User: A glutamate on one helix, flanked by hydrophobic side chains, marks this site on an Xre-type transcriptional regulator from the Rhizobium/Agrobacterium group.

The target is: MSRVKDDPSGNAVDVSTLKALSFQERLAIGLRRLKAERGLSNKDLAEQLGVSEAYMSQVTRAMRDVKLSTLDKMQREWNVIIEDLLRVTEDDLSRIEALKAHRGKKKAPETTS

The starting nanobody is: QVQLQESGGGLVQPGGSLRLSCAASGRTSDTVAMSWFRQAPGKEREFVAVALPFGDLTFYADSVQGRFTVSRDDAKNTVYLQMNSLKPEDTAVYYCAIRTKGSSGGYYDYWGQGTQVTVSS

Structure prediction before any mutation:
Amino acid sequence: MSRVKDDPSGNAVDVSTLKALSFQERLAIGLRRLKAERGLSNKDLAEQLGVSEAYMSQVTRAMRDVKLSTLDKMQREWNVIIEDLLRVTEDDLSRIEALKAHRGKKKAPETTS
Amino acid sequence: QVQLQESGGGLVQPGGSLRLSCAASGRTSDTVAMSWFRQAPGKEREFVAVALPFGDLTFYADSVQGRFTVSRDDAKNTVYLQMNSLKPEDTAVYYCAIRTKGSSGGYYDYWGQGTQVTVSS
């Protein structure tokens, strides 16, 4: 193990920014990434986890305080490492912005003021 | 060291719209999250919406989802709340709040004075 490695997440948001994001927000950001990477919907994730779509919707909107045991379940059922899911990088923000530019032209009025 | 000033509140009929603004001044370069809260008489203050950096990472309380839109203009250090399809239960004082670098998630470092929104016929 002991290899010193420059992490590709070296474009991670700085520690003080990361600390200012709640875990609910970090989880929601990670789920947006996971959904995009795997082409999955909230319905798909809910089925895999054995929860309702309403629950999954609340999680993806940072409105649910999940239990630690639920994080274990996410790791098992979604085959993810929870630390990776909760990591926020500049790529997360850039990719969201790039996806918005590609798909979100309909939100122009929200940027006028 | 940050000052927040809300504007745009007022009296509106049910079904109407209002747009709130909150301008941040002072040491604004450390701003991470810009949020709206509201407090109706006799009730606890409740979360309404938050805009994270870049403005397209937004989250809403269930009671306003689909009717309200939060946005931010980082060049102006300003957060907005577009409120559509207003209902009497939206009547409250609306507060702007921010979280800055080094704070903890869920804790807001600075708060505005609030702006009254009244929805009645």

How should I read the trials?

Expert: All structures and binding outcomes are computational estimates, with no measurement behind them. Each change is made to the binder and compared with the running best. Numbering is sequential along each chain, not by an antibody scheme.

User: What does leucine 52 to valine, in CDR2, do?

Expert: It is predicted to destabilize the complex greatly. Leu52 rests against the target's Leu21 and Glu25, while the valine variant has no reliable binding pose. The shorter side chain may not reach this surface.

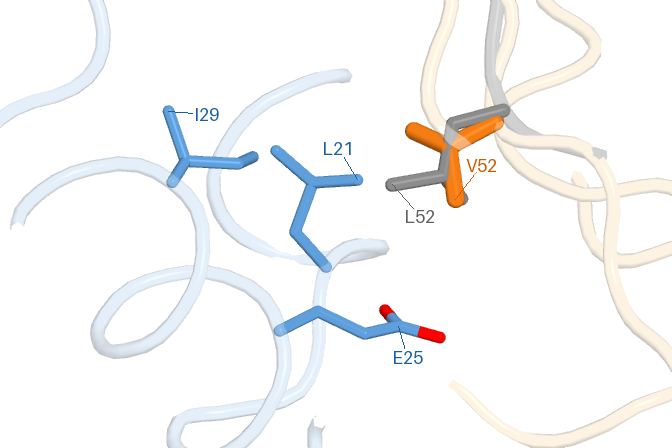
Leucine 52 to valine, overlaid on the earlier pose near target Leu21, Glu25 and Ile29, with the old side chain gray, the new orange and target residues blue. In every panel, a dashed line is a polar contact in that particular model; the text counts only contacts that most of the models share.

User: And aspartate 56 to isoleucine, in the same loop?

Expert: This is predicted to stabilize the complex, and Ile56 is carried forward in the running best. Asp56 touches the target's Lys100 but lies near the negatively charged Glu97. Isoleucine leans on the target's Arg95 instead, and the binder's Leu52 loses contact with Glu25. Relief of charge repulsion probably helps.

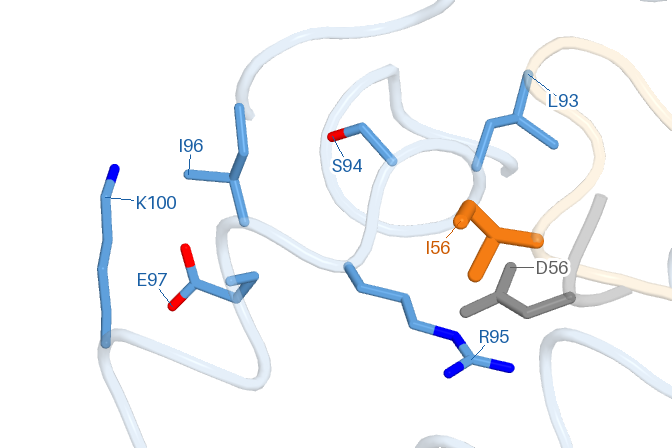
Aspartate 56 to isoleucine, with target residues Leu93 through Glu97 and Lys100.

User: What about valine 50 to lysine, also in CDR2?

Expert: Strong destabilization is predicted. Val50 only grazes the target's Glu25, and with lysine no dependable pose emerges. Although the charges are complementary, there may be too little room for a long, charged side chain.

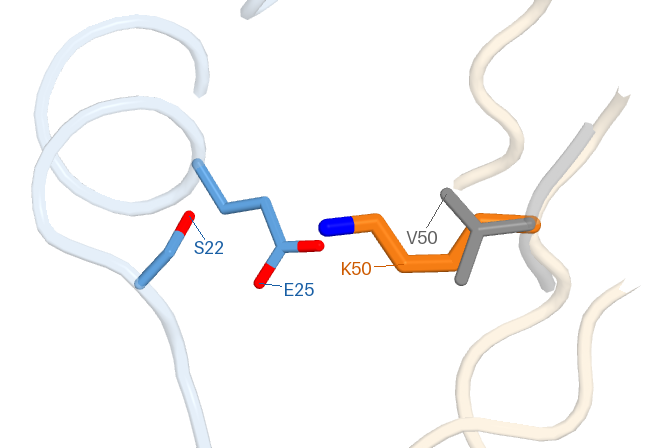
Valine 50 to lysine, overlaid on the earlier pose near target Ser22 and Glu25.

User: How does arginine 99 to lysine, in CDR3, fare?

Expert: The complex is predicted to be much less stable. Arg99 forms a salt bridge with the target's Glu25 and a hydrogen bond to the backbone of Ala20. Lysine keeps the charge but yields no trustworthy pose, suggesting that arginine's broad guanidinium group is needed to serve both partners.

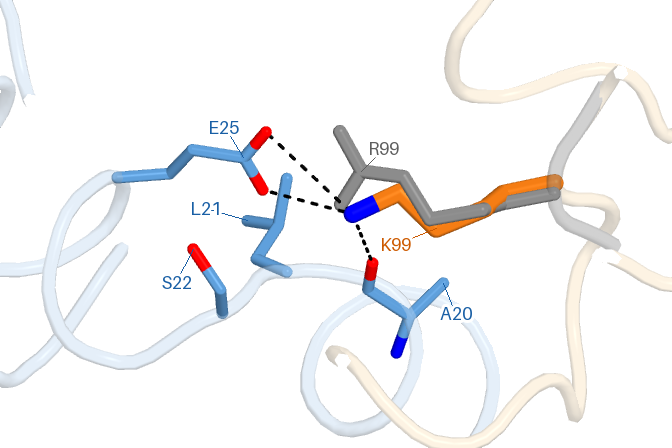
Arginine 99 to lysine, with target Ala20, Leu21, Ser22 and Glu25.

User: And serine 103 to tyrosine, further along CDR3?

Expert: That is predicted to destabilize the complex severely. Ser103 just brushes the target's Lys19 and Ala20, and the tyrosine variant cannot be placed with confidence. A ring may crowd the loop against this helix.

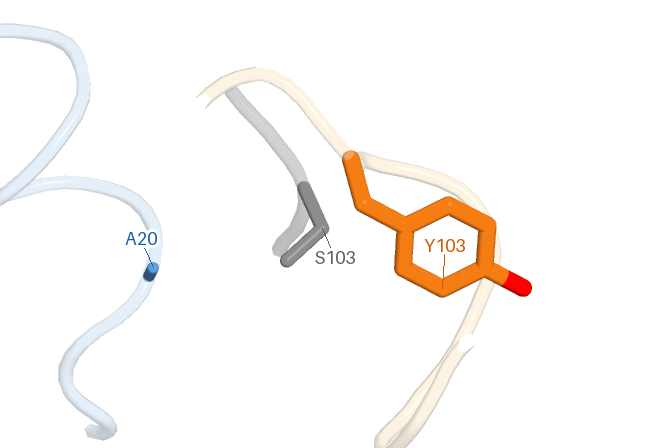
Serine 103 to tyrosine, overlaid on the earlier pose near target Ala20.

User: What happens with lysine 101 to proline, in CDR3?

Expert: A large loss of stability is predicted, with no credible pose. Lys101 makes a salt bridge with the target's Asp14 and lies against Ser16. Proline cannot pair with the acid and may also distort the loop.

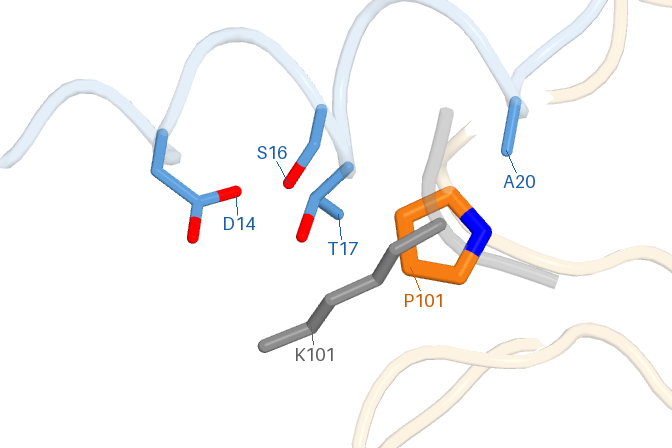
Lysine 101 to proline, overlaid on the earlier pose near target Asp14, Ser16, Thr17 and Ala20.

User: And lysine 101 to arginine?

Expert: It is predicted to destabilize the complex. Arginine keeps the contact with the target's Ser16 but trades the Asp14 salt bridge for a hydrogen bond to Thr17. Both replacements at this position suggest that the pairing with Asp14 matters.

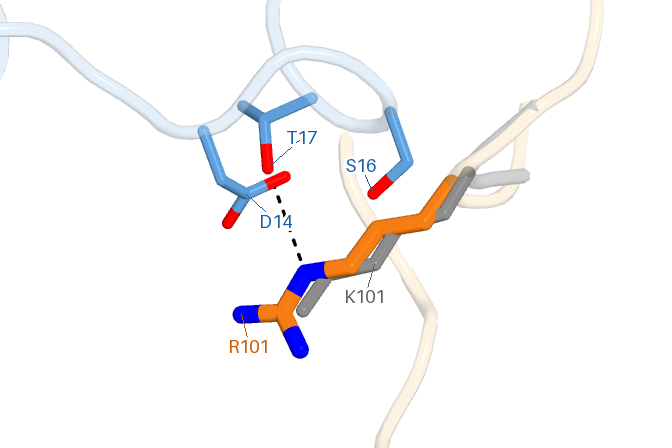
Lysine 101 to arginine, with target Asp14, Ser16 and Thr17.

User: Back in CDR2, what does proline 53 to tyrosine do?

Expert: The prediction is a far less stable complex. Pro53 makes only glancing contact with the target's Leu93, and tyrosine leaves the binding pose uncertain. So light a contact explains little, but proline's ring may hold the loop in shape.

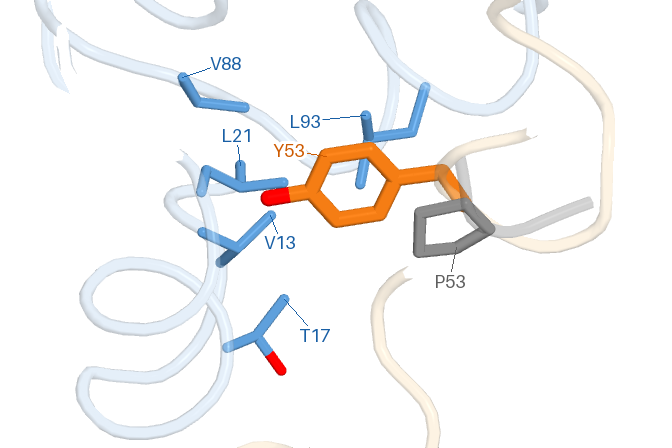
Proline 53 to tyrosine, overlaid on the earlier pose near target Val13, Thr17, Leu21, Val88 and Leu93.

User: How about proline 53 to glycine?

Expert: Glycine is predicted to destabilize the complex. It skims the target's Leu93 as proline does, but the binder's Phe54 loses its packing there, while Leu52 regains contact with the target's Glu25. A more flexible loop may position its neighbours less well.

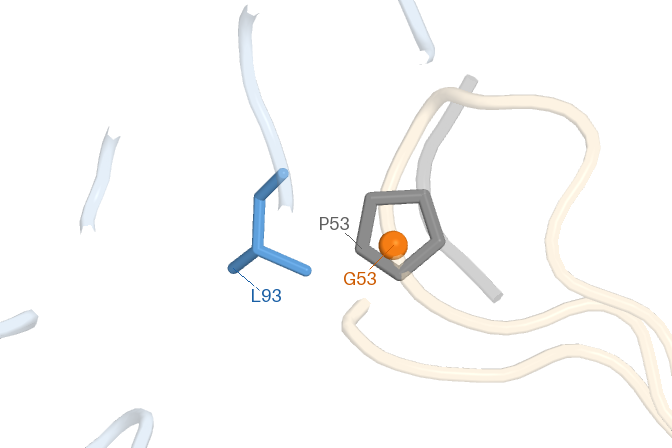
Proline 53 to glycine, with the old binder overlaid on the new pose near target Leu93.

User: What comes of valine 32 to lysine, in CDR1?

Expert: Stability is predicted to fall sharply. Val32 nestles against the target's Thr17 and Ala20, whereas the lysine variant finds no convincing pose. This largely nonpolar spot probably accommodates a long, charged group poorly.

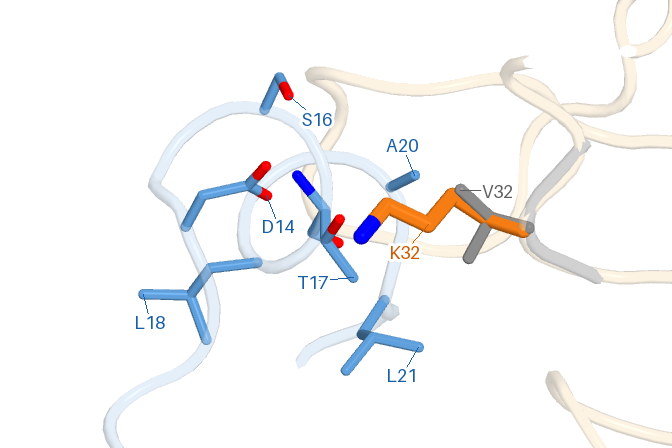
Valine 32 to lysine, overlaid on the earlier pose near target Asp14, Ser16, Thr17, Leu18, Ala20 and Leu21.

User: And glycine 105 to serine, in CDR3?

Expert: It is predicted to destabilize the complex heavily, leaving no reliable pose. Gly105 forms a backbone-to-backbone hydrogen bond with the target's Lys19. Even a small side chain may obstruct that close approach or disfavor the backbone shape it requires.

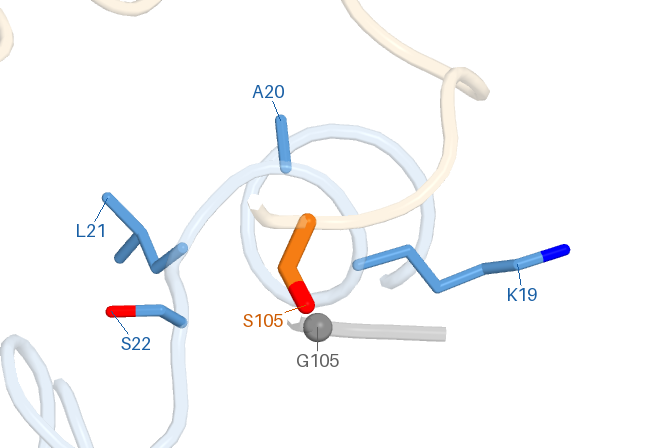
Glycine 105 to serine, with target Lys19, Ala20, Leu21 and Ser22.

User: What does proline 53 to tryptophan do?

Expert: A less stable complex is predicted. Unlike proline, which brushes the target's Leu93, tryptophan makes no lasting contact. The binder's Ile56 gains contact with the target's Glu97, but Phe54 leaves Ser94 and Leu57 leaves Leu93. This again suggests that proline organizes the loop, though the contacts do not explain why tryptophan costs less than tyrosine.

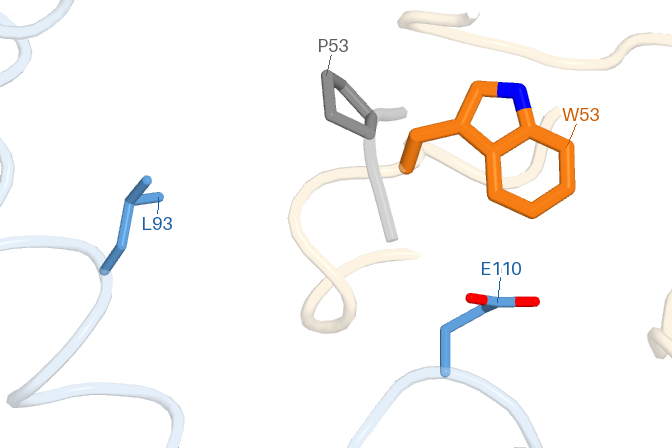
Proline 53 to tryptophan, with target Leu93 and Glu110.

User: And serine 103 to arginine?

Expert: Severe destabilization is predicted. Serine's light touch on the target's Lys19 and Ala20 gives way to an uncertain pose. Arginine and tyrosine differ chemically but are both large, so bulk is the likely problem.

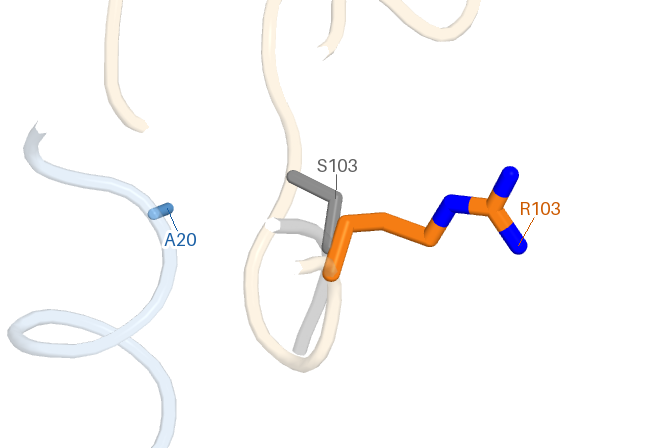
Serine 103 to arginine, overlaid on the earlier pose near target Ala20.

User: How does arginine 99 to threonine turn out?

Expert: It is predicted to destabilize the complex greatly, and no dependable pose appears. Short, neutral threonine cannot form the salt bridge with the target's Glu25 and probably cannot reach the Ala20 backbone. Together with lysine, it points to a need for both charge and arginine's shape.

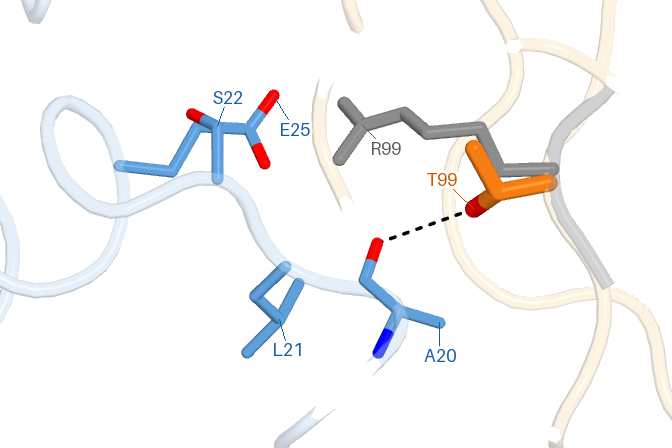
Arginine 99 to threonine, with target Ala20, Leu21, Ser22 and Glu25.

User: What about glycine 102 to threonine, in CDR3?

Expert: Predicted stability stays about the same, so the running best keeps glycine. Gly102 makes a backbone hydrogen bond with the target's Ser16, while threonine has no consistent contact. That bond seems dispensable.

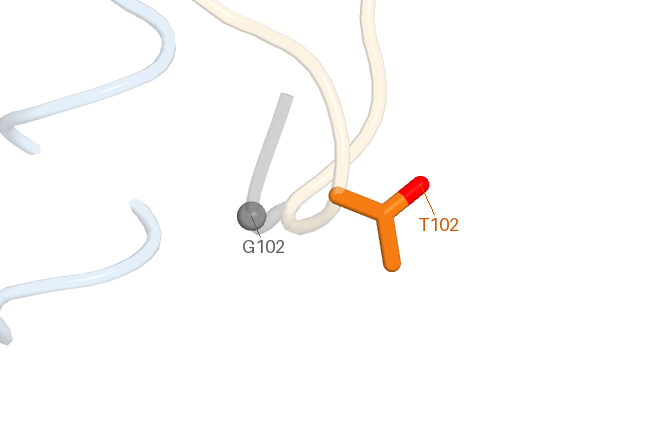
Glycine 102 to threonine, with the old binder overlaid on the new pose and no target residue close enough to draw.

User: And leucine 57 to isoleucine, in CDR2?

Expert: This is predicted to stabilize the complex greatly, and it joins the running best. Leu57 contacts the target's Ile29, Arg32 and Leu93. Isoleucine keeps the two hydrophobic partners and drops Arg32, while the binder's Leu52 now also meets Leu93. Branching nearer the backbone may let the loop fit this hydrophobic patch more snugly.

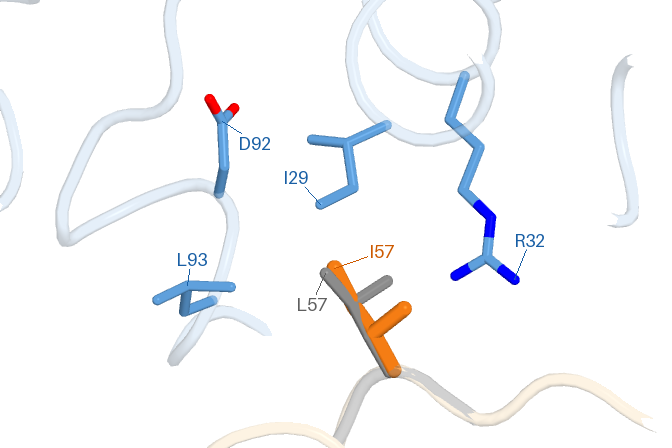
Leucine 57 to isoleucine, with target Ile29, Arg32, Asp92 and Leu93.

User: Which design is best overall?

Expert: The one carrying aspartate 56 to isoleucine and leucine 57 to isoleucine. It is predicted to form a far more stable complex than the starting design, with moderate confidence in its interface.

Its sequence is: QVQLQESGGGLVQPGGSLRLSCAASGRTSDTVAMSWFRQAPGKEREFVAVALPFGIITFYADSVQGRFTVSRDDAKNTVYLQMNSLKPEDTAVYYCAIRTKGSSGGYYDYWGQGTQVTVSS

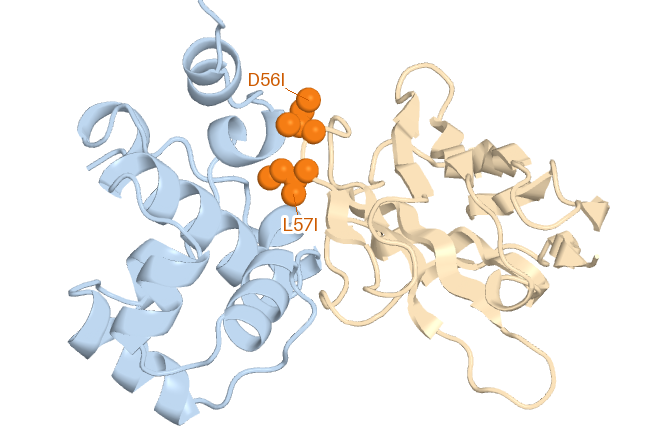
The whole final complex, with the target pale blue, the binder pale orange and the changed side chains as orange spheres.

User: What does this target want from a binder?

Expert: The predictions favor a hydrophobic CDR2 against the target's Leu21, Ile29 and Leu93, with leucine at binder position 52, proline at 53 and isoleucine at 56 and 57. In CDR3, they favor Arg99 linking the target's Glu25 and Ala20, Lys101 pairing with Asp14, a small residue at 103 and glycine at 105, while position 102 tolerates threonine.

The binder's Phe47, Phe54 and Phe59 also pack against the target, and its Asp62 pairs with the target's Arg61, but these positions are untested.

The predictions argue against an acid at binder position 56, lysine replacing the valines at 32 and 50, and bulk at 103. Even conservative swaps at 52, 99 and 101 are disfavored, so matching charge or hydrophobicity appears insufficient without the matching shape.